# Antibody Fv designs against the PKS1 carrier domain

The target is the carrier domain of the non-reducing polyketide synthase PKS1 from Zymoseptoria tritici.

Target sequence: SDDVGDVSIARHIIAQEMGVDISEVTDDAELAEMGMDSLMSLTILGELREKTGIDLPGTFLMTNPTLVDIENALGMRP

Starting Fv, numbered sequentially along each chain: VH: EVQLVESGGGVVQPGRSLRLSCAASGFTVSDSYMHWVRQAPGRGLEWVAVIEKGRNIKHYVDSVKGRFTISRDNSKNTLYLQMNSLRAEDTAVYFCASFQANFPSATAYWGQGTLVTVSS VL: DIQMTQSPSSLSASVGDRVTITCRASQSKYYLLNWYQQKPGKAPNLLIFAASNLQSGVPSRFSGSGSGTEFTLTISSLQPEDFAAYYCLQLTSSKSTFGQGTRLEIK

Here is the predicted structure of the unmutated complex.
């Protein structure tokens, strides 16, 4: 969708840590190509745990998952 | 060839200020996590500060918060540490370092250090 | 604040010995655990990154293991050049913390 009105807290955290505009954090985003590194990925996982209580594996973001995969793992998609 | 060269160390009285510089060559400081690490004489390593790659976000060890400021000048490829309100316990060799990890690889570059002595 | 407890603080050993050094972190996730060697008057050198990955150019007698909160550096057959100080580092994109260090001395 072209409308990003109600985006998840996961997408906001990712955009903030990567220093990209929230409009770039789409269903199709390739986080590794956008500049995510191993240290950045670990920081994002820590923030996600703090905000959601869900403790994802330390390597989760290193596998370059989609935003939909991330949201599903956090229980954020119906 | 990567080099990090610190400068600006010296002997100063408590309460005074000092600015350390770290000139980098062989890589771009703005693309790296840049750190200051210090080592008091005869003591272990203490992490002091980082400036994040690509962003002007900074973190400090609690003992220096409000007194020290890490910064960089991308046009000069140089990292700085502004040290205000210096105390005797800040006496140390100060290393500039780059710690990067993009698994499965990592890099660690260190300067040779510059000595800061705070004494009356 | 994050705490790193490194042990032992000093260790005497002979050439050829197997030595182990341990670090215990106060939290179980969201950092990389690195090991450094420092000789007197020199900057530290990276030995092991992300707990168990041997840095290029480091001799294979060095190995790292562990996960969660407990990590070990092992030197399988001590050489004369290995007498040095050793540090673990809990590395994040934000705050980082060194262990207190281990001084490895010739017996």
């Amino acid at each position: 969708s072209d409308d990003v009105g109600d985006v998840s807290i996961a997408r906001h955290i990712i955009a903030q840590e990567m220093g990209v505009d929230i409009s770039e954090v789409t269903d199709d985003a390739e986080l590794a190509e956008m500049g995510m590194d191993s240290l950045m990925s670990l920081t994002i996982l820590g923030e996600l745990r703090e905000k959601t209580g869900i403790d994802l594996p330390g390597t989760f973001l290193m596998t370059n998952p989609t935003l939909v995969d991330i949201e599903n793992a956090l229980g954020m998609r119906p | 060839e990567v080099q990090l060269v610190e400068s600006g160390g010296g002997v100063v009285q408590p309460g005074r200020s000092l600015r350390l510089s770290c000139a980098a060559s062989g890589f771009t400081v703005s693309d790296s996590y840049m750190h200051w690490v210090r080592q008091a004489p005869g003591r272990g390593l203490e992490w002091v500060a980082v400036i994040e790659k690509g962003r002007n976000i900074k973190h400090y060890v609690d003992s220096v918060k409000g007194r020290f400021t890490i910064s960089r000048d991308n046009s000069k490829n140089t990292l700085y540490l502004q040290m205000n309100s210096l105390r005797a316990e800040d006496t140390a060799v100060y290393f500039c370092a780059s710690f990067q990890a993009n698994f499965p690889s990592a890099t660690a570059y260190w300067g040779q250090g510059t000595l800061v002595t705070v004494s009356s | 604040d994050i705490q790193m407890t490194q042990s032992p603080s000093s260790l005497s050993a002979s050439v050829g010995d197997r030595v182990t050094i341990t670090c215990r972190a106060s939290q179980s996730k969201y950092y990389l655990l690195n090991w450094y060697q420092q000789k007197p008057g020199k900057a530290p050198n990276l030995l092991i990154f992300a707990a168990s990955n041997l840095q290029s150019g480091v001799p294979s007698r060095f190995s790292g293991s562990g996960s969660g909160t407990e990590f070990t550096l092992t030197i399988s057959s001590l050489q004369p050049e290995d007498f040095a100080a050793y540090y673990c580092l809990q590395l994040t994109s934000s705050k980082s913390t060194f262990g207190q260090g281990t001084r490895l001395e010739i017996k």

Every structure and binding outcome here is a computational prediction, not a measurement.

## CDR-H2 and the target's Glu17

The first variant has arginine in place of VH Glu52, which sits near the like charge of the target's Glu17. (Binder residues are marked VH or VL; all others are the target's.) The change is predicted to be inconsequential for binding, so the starting design remains the current lead.

VH Arg52 hydrogen-bonds to the Glu17 backbone, but the pose shifts. VH Arg55 trades its contacts with Gln16 and Glu17, including a salt bridge, for a hydrogen bond to the Gly19 backbone, while VL Lys29 pairs with Glu47. Gains and losses may simply cancel.

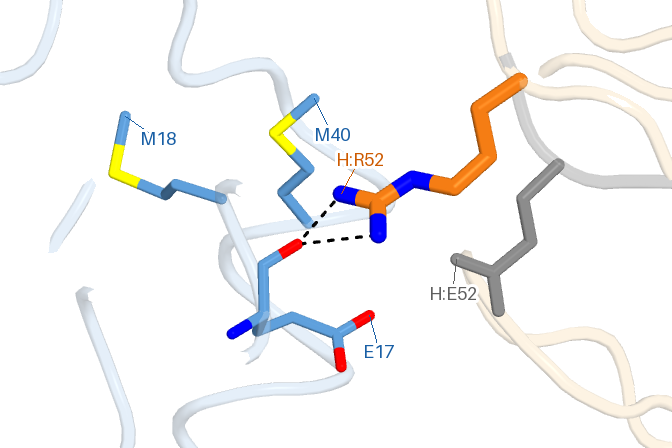
Arginine in place of VH Glu52 near Glu17, Met18 and Met40, with the old side chain gray, the new one orange and target residues blue. Dashes in these pictures mark polar contacts in a single prediction; only those that persist from model to model count as bonds in the text.

## CDR-L3 and the Leu39 helix

Valine goes in place of VL Thr92, which only grazes Leu39. Predicted binding seems weaker than for the current lead, and the change is dropped. No reliable pose emerges, so contacts cannot explain why swapping a hydroxyl for a methyl matters.

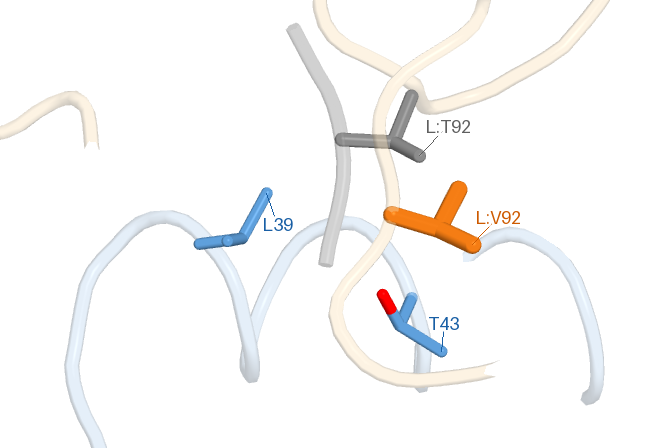
Valine in place of VL Thr92, with Leu39 and Thr43.

The next variant combines arginine in place of VH Lys53 with tryptophan in place of VL Ser93. The lysine forms a salt bridge with Asp37 and rests on Met40; the serine touches Leu39 and hydrogen-bonds to Thr43. With this pair, the binder is expected to bind far less tightly, and neither change is kept. Again the pose is uncertain. Tryptophan may crowd the helix, but either change could be responsible.

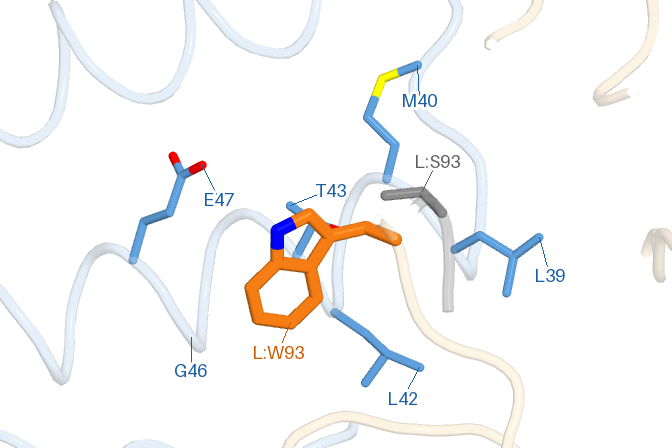
Tryptophan in place of VL Ser93, laid onto the earlier design's pose beside Leu39, Met40, Leu42, Thr43, Gly46 and Glu47.

Glutamine in place of VL Ser93 alters the same contact with Leu39 and Thr43, this time alone. It is likely an improvement in predicted binding, and becomes the current lead. VL Gln93 still lies against Leu39 but now hydrogen-bonds to Glu17. The longer side chain probably helps by carrying a donor to a carboxylate beyond serine's reach.

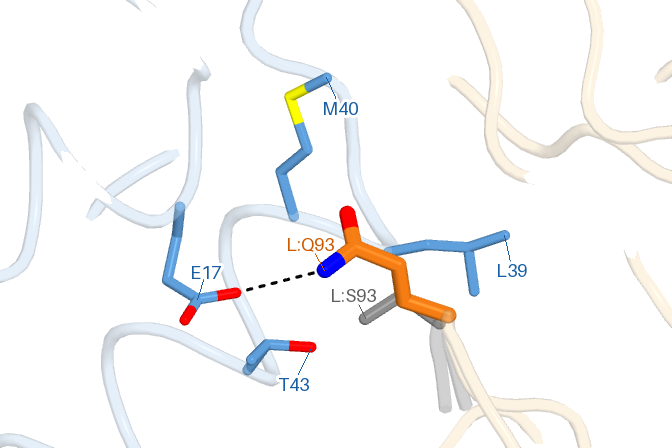
Glutamine in place of VL Ser93, with Glu17, Leu39, Met40 and Thr43.

## The surface around Asp37, Ser38 and Leu39

Phenylalanine in place of VH Tyr33 comes together with aspartate in place of VL Lys29. The tyrosine hydrogen-bonds to Asp37 and packs against it and Leu39, while the lysine lies against Asp55. Set against the current lead, the variant's computed binding is far inferior, and it is discarded.

VH Phe33 retains only Leu39. VL Asp29 forms a salt bridge with Arg49, and VL Gln93 gains a hydrogen bond to the Met40 backbone. Losing the hydroxyl that holds Asp37 is a plausible cause, though the two changes cannot be separated.

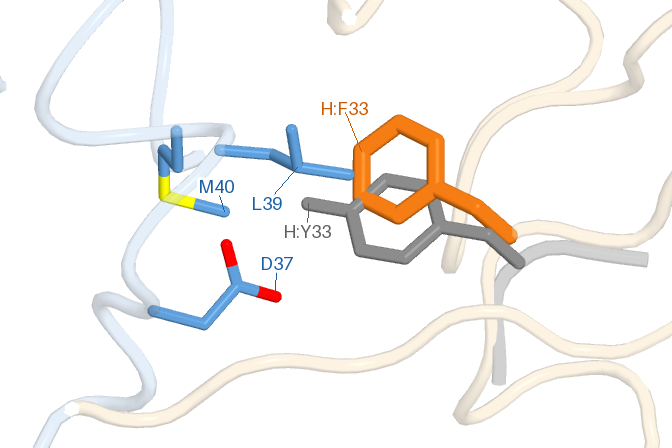
Phenylalanine in place of VH Tyr33, with Asp37, Leu39 and Met40.

Proline in place of VL Gln93 replaces the side chain that touches Leu39 and bonds to Glu17. The change is predicted to be very harmful to binding, so glutamine stays.

VL Pro93 sits against Leu42 and Thr43 but has no hydrogen-bond donor. VH Arg55 also loses its Glu17 salt bridge, and VL Leu32 gives up Leu39 while gaining Met62. The new packing apparently cannot replace the polar links to Glu17.

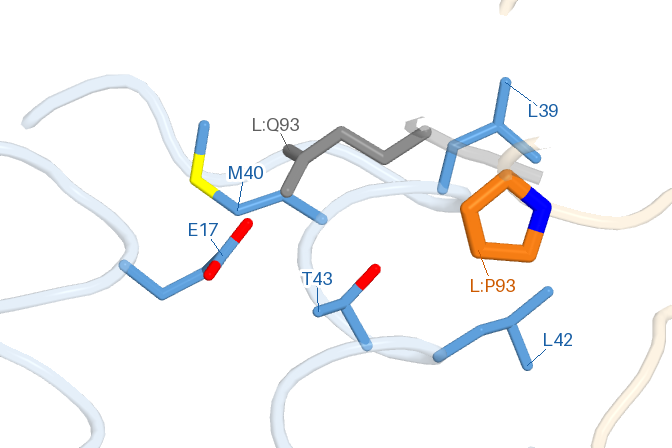
Proline in place of VL Gln93, with Glu17, Leu39, Met40, Leu42 and Thr43.

Glycine in place of VH Phe103 is paired with phenylalanine in place of VL Tyr31. In the current lead, these residues only brush Ser38 and Leu42, respectively. Modelled binding strength seems higher, and both changes carry forward.

The VH Gly103 backbone hydrogen-bonds to Ser38, while VL Phe31 remains marginal to Leu42. Removing a bulky ring may let CDR-H3 settle against Ser38, but neither change is tested alone.

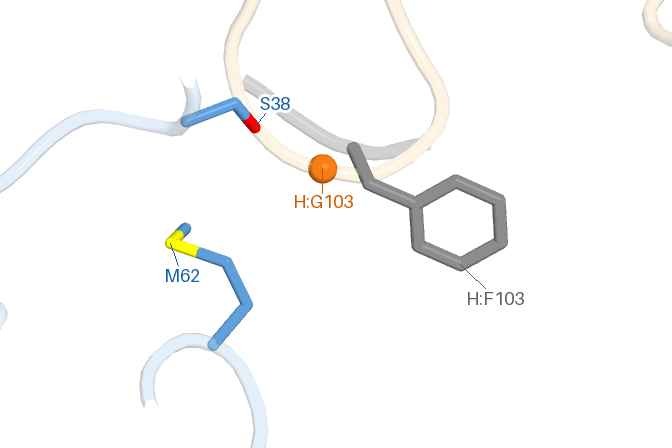
Glycine in place of VH Phe103, with Ser38 and Met62.

Isoleucine goes in place of VH Gln100, a CDR-H3 residue with no lasting target contact. With this change, the binder is expected to bind less tightly, and the current lead stands. The isoleucine makes no steady contact either, yet VL Gln93 loses its bond to Glu17. The effect is presumably indirect, perhaps through loop shape.

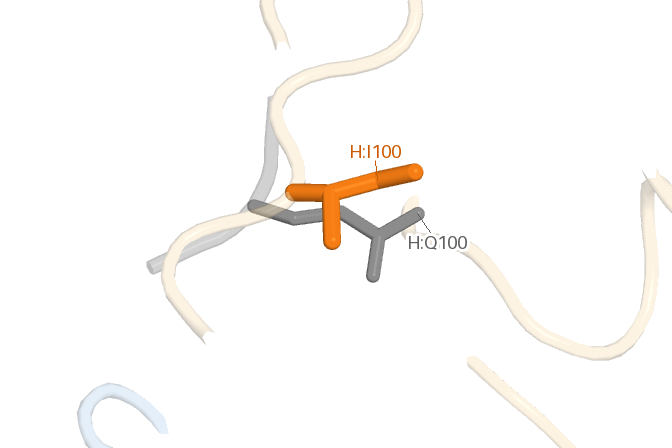
Isoleucine in place of VH Gln100, with no target residue close enough to draw.

Serine in place of VL Gln93 restores the starting residue. By now the glutamine hydrogen-bonds to both Glu17 and Thr43 and packs against Leu39. The reversal is likely a large setback for predicted binding, and is not kept.

VL Ser93 holds Leu39 and bonds to Thr43 through both side chain and backbone, but misses Glu17. VH Arg55 picks up Met18, and VL Tyr30 loses Gly58. As with proline, the result suggests that reaching Glu17 is what sets glutamine apart.

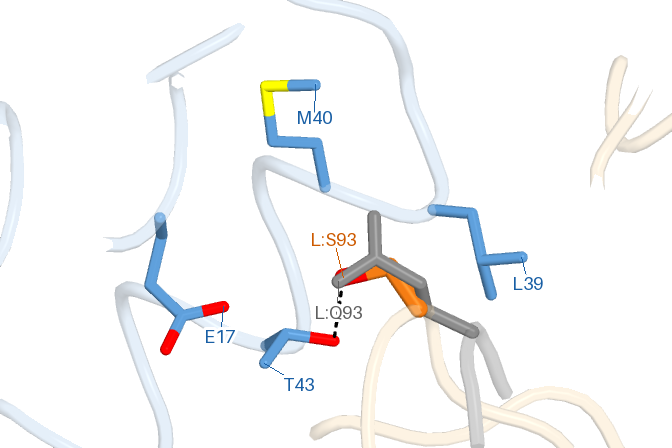
Serine in place of VL Gln93, with Glu17, Leu39, Met40 and Thr43.

## CDR-L1 and the patch from Leu42 to Gly58

Methionine goes in place of VL Tyr30. The tyrosine lies across Leu42, Leu45, Gly46, Arg49 and Gly58, and hydrogen-bonds to Asp55 and the Leu56 backbone. The variant's computed binding is inferior to that of the current lead, which is retained.

VL Met30 reaches only Leu42 and Leu45. Elsewhere, VH Lys53 gains a bond to the Gly35 backbone and VL Gln93 touches Met40. Methionine suits the leucines, but seemingly cannot substitute for a broad ring with a polar tip.

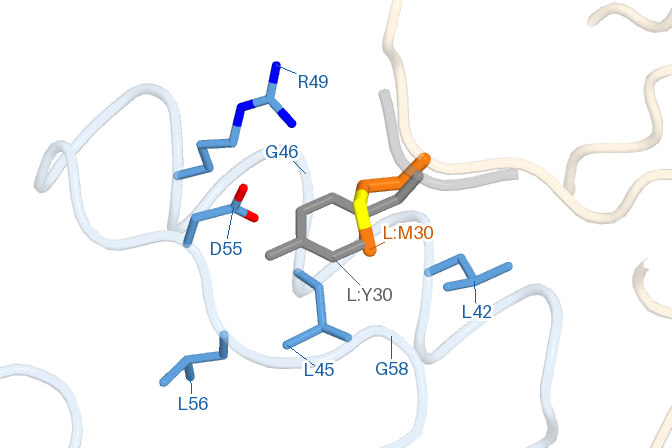
Methionine in place of VL Tyr30, with Leu42, Leu45, Gly46, Arg49, Asp55, Leu56 and Gly58.

Glutamine in place of VL Tyr30 puts an amide on the same patch. This is predicted to be harmful to binding, and tyrosine stays. VL Gln30 touches only Leu42. Although it can donate hydrogen bonds, it is probably too short to reach Asp55 and Leu56, and too slender to cover the helix.

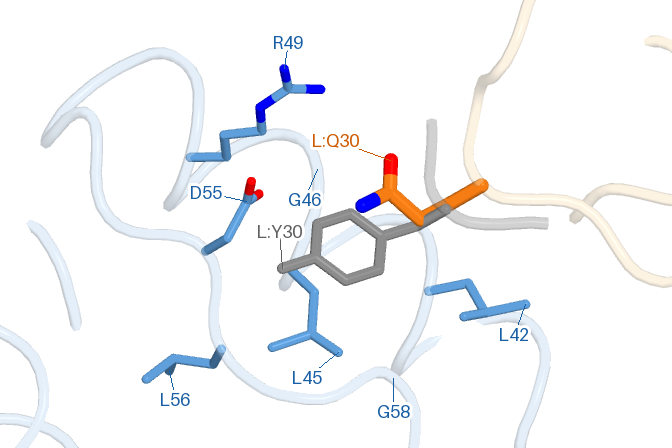
Glutamine in place of VL Tyr30, with Leu42, Leu45, Gly46, Arg49, Asp55, Leu56 and Gly58.

Next comes glycine in place of VL Lys29, which at this stage only skims Arg49. Predicted binding seems stronger, making this variant the current lead. VL Gly29 is just as peripheral, so the contacts offer no explanation. Removing a positive charge near Arg49, or freeing the backbone beside VL Tyr30, might help.

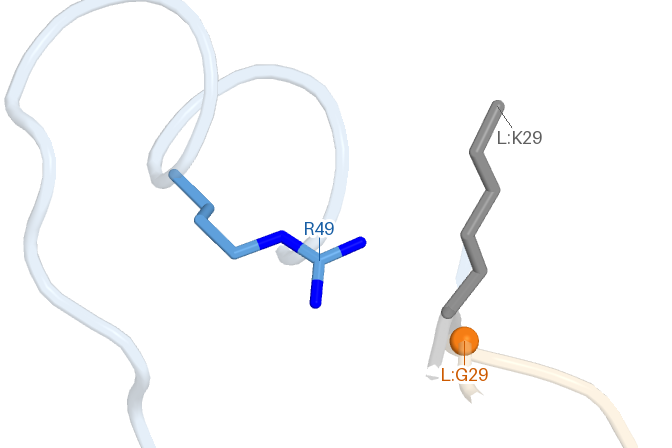
Glycine in place of VL Lys29, with Arg49.

## Aromatic residues facing Leu39 and Leu42

Isoleucine goes in place of VH Phe99, which has only fleeting contact with Leu39. The binder is expected to bind about as tightly, and the current lead is unchanged. VH Ile99 has no steady target contact, suggesting that the ring contributes little directly.

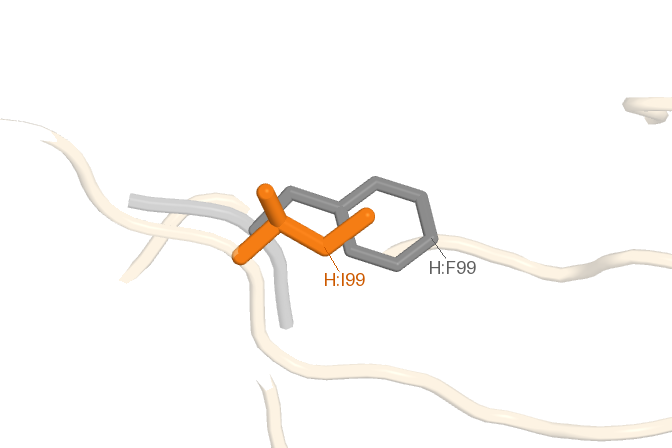
Isoleucine in place of VH Phe99, with no target residue close enough to draw.

Methionine in place of VH Tyr33 removes the ring that packs against Asp37 and Leu39 and the hydroxyl that bonds to Asp37. It is likely a major setback for modelled binding, and is dropped.

VH Met33 makes no lasting contact, and both VH Ala101 and VH Gly103 lose their backbone bonds to Ser38, although VL Gln93 gains one to the Met40 backbone. The tyrosine may both grip Asp37 and hold Ser38 in position against CDR-H3.

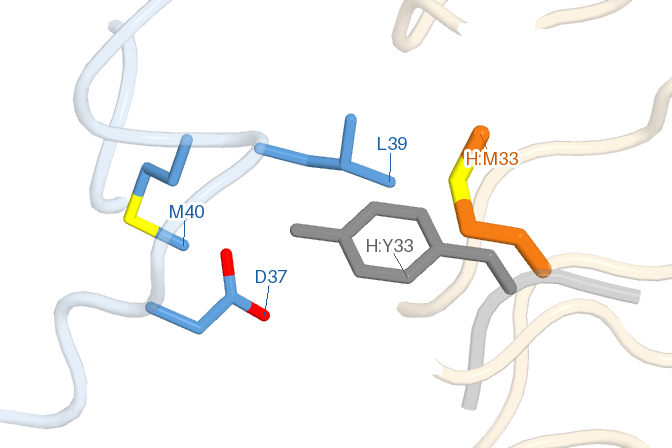
Methionine in place of VH Tyr33, with Asp37, Leu39 and Met40.

Glutamate in place of VL Tyr30 brings a negative charge to where the tyrosine covers the helix and bonds to Asp55 and Leu56. Computed binding is far inferior to that of the current lead, so the change is not adopted. Like glutamine, VL Glu30 touches only Leu42. The larger loss may reflect a carboxylate placed near leucines and the acidic Asp55.

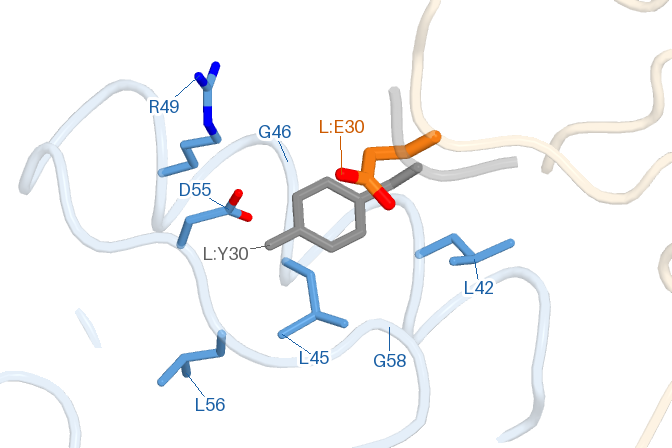
Glutamate in place of VL Tyr30, with Leu42, Leu45, Gly46, Arg49, Asp55, Leu56 and Gly58.

## The resulting Fv

The best design overall carries VH Gly103, VL Gly29, VL Phe31 and VL Gln93. It is predicted to bind far better than the starting Fv, with a confidently modelled interface.

Final sequence: VH: EVQLVESGGGVVQPGRSLRLSCAASGFTVSDSYMHWVRQAPGRGLEWVAVIEKGRNIKHYVDSVKGRFTISRDNSKNTLYLQMNSLRAEDTAVYFCASFQANGPSATAYWGQGTLVTVSS VL: DIQMTQSPSSLSASVGDRVTITCRASQSGYFLLNWYQQKPGKAPNLLIFAASNLQSGVPSRFSGSGSGTEFTLTISSLQPEDFAAYYCLQLTQSKSTFGQGTRLEIK

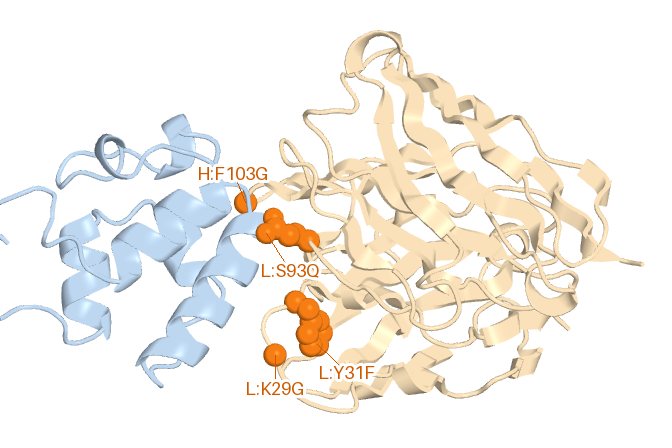
The whole final complex, with the target pale blue, the binder pale orange and side chains that differ from the start as orange spheres.

## What the target wants

The predictions favor two tyrosines that combine packing with hydrogen bonding. VH Tyr33 covers Leu39 and bonds to Asp37, while VL Tyr30 spans the helix from Leu42 to Arg49 and bonds to Asp55 and Leu56. At VL 93 they favor a long polar side chain, glutamine, that reaches Glu17 while staying against Leu39 and Thr43.

Around these, the modelled interface pairs VH Lys53 with Asp37 and VH Arg55 with Glu17. VL Leu32 and VL Leu91 supply hydrophobic cover for Leu39, and the backbone at VH 101 and VH 103 holds Ser38. Glycine is favored at VL 29, as is glycine at VH 103 together with phenylalanine at VL 31.

The predictions argue against replacing either tyrosine, especially with an acid at VL 30, and against serine or proline at VL 93. They also disfavor valine at VL 92 and isoleucine at VH 100, even though the residues these replace have little or no contact with the target.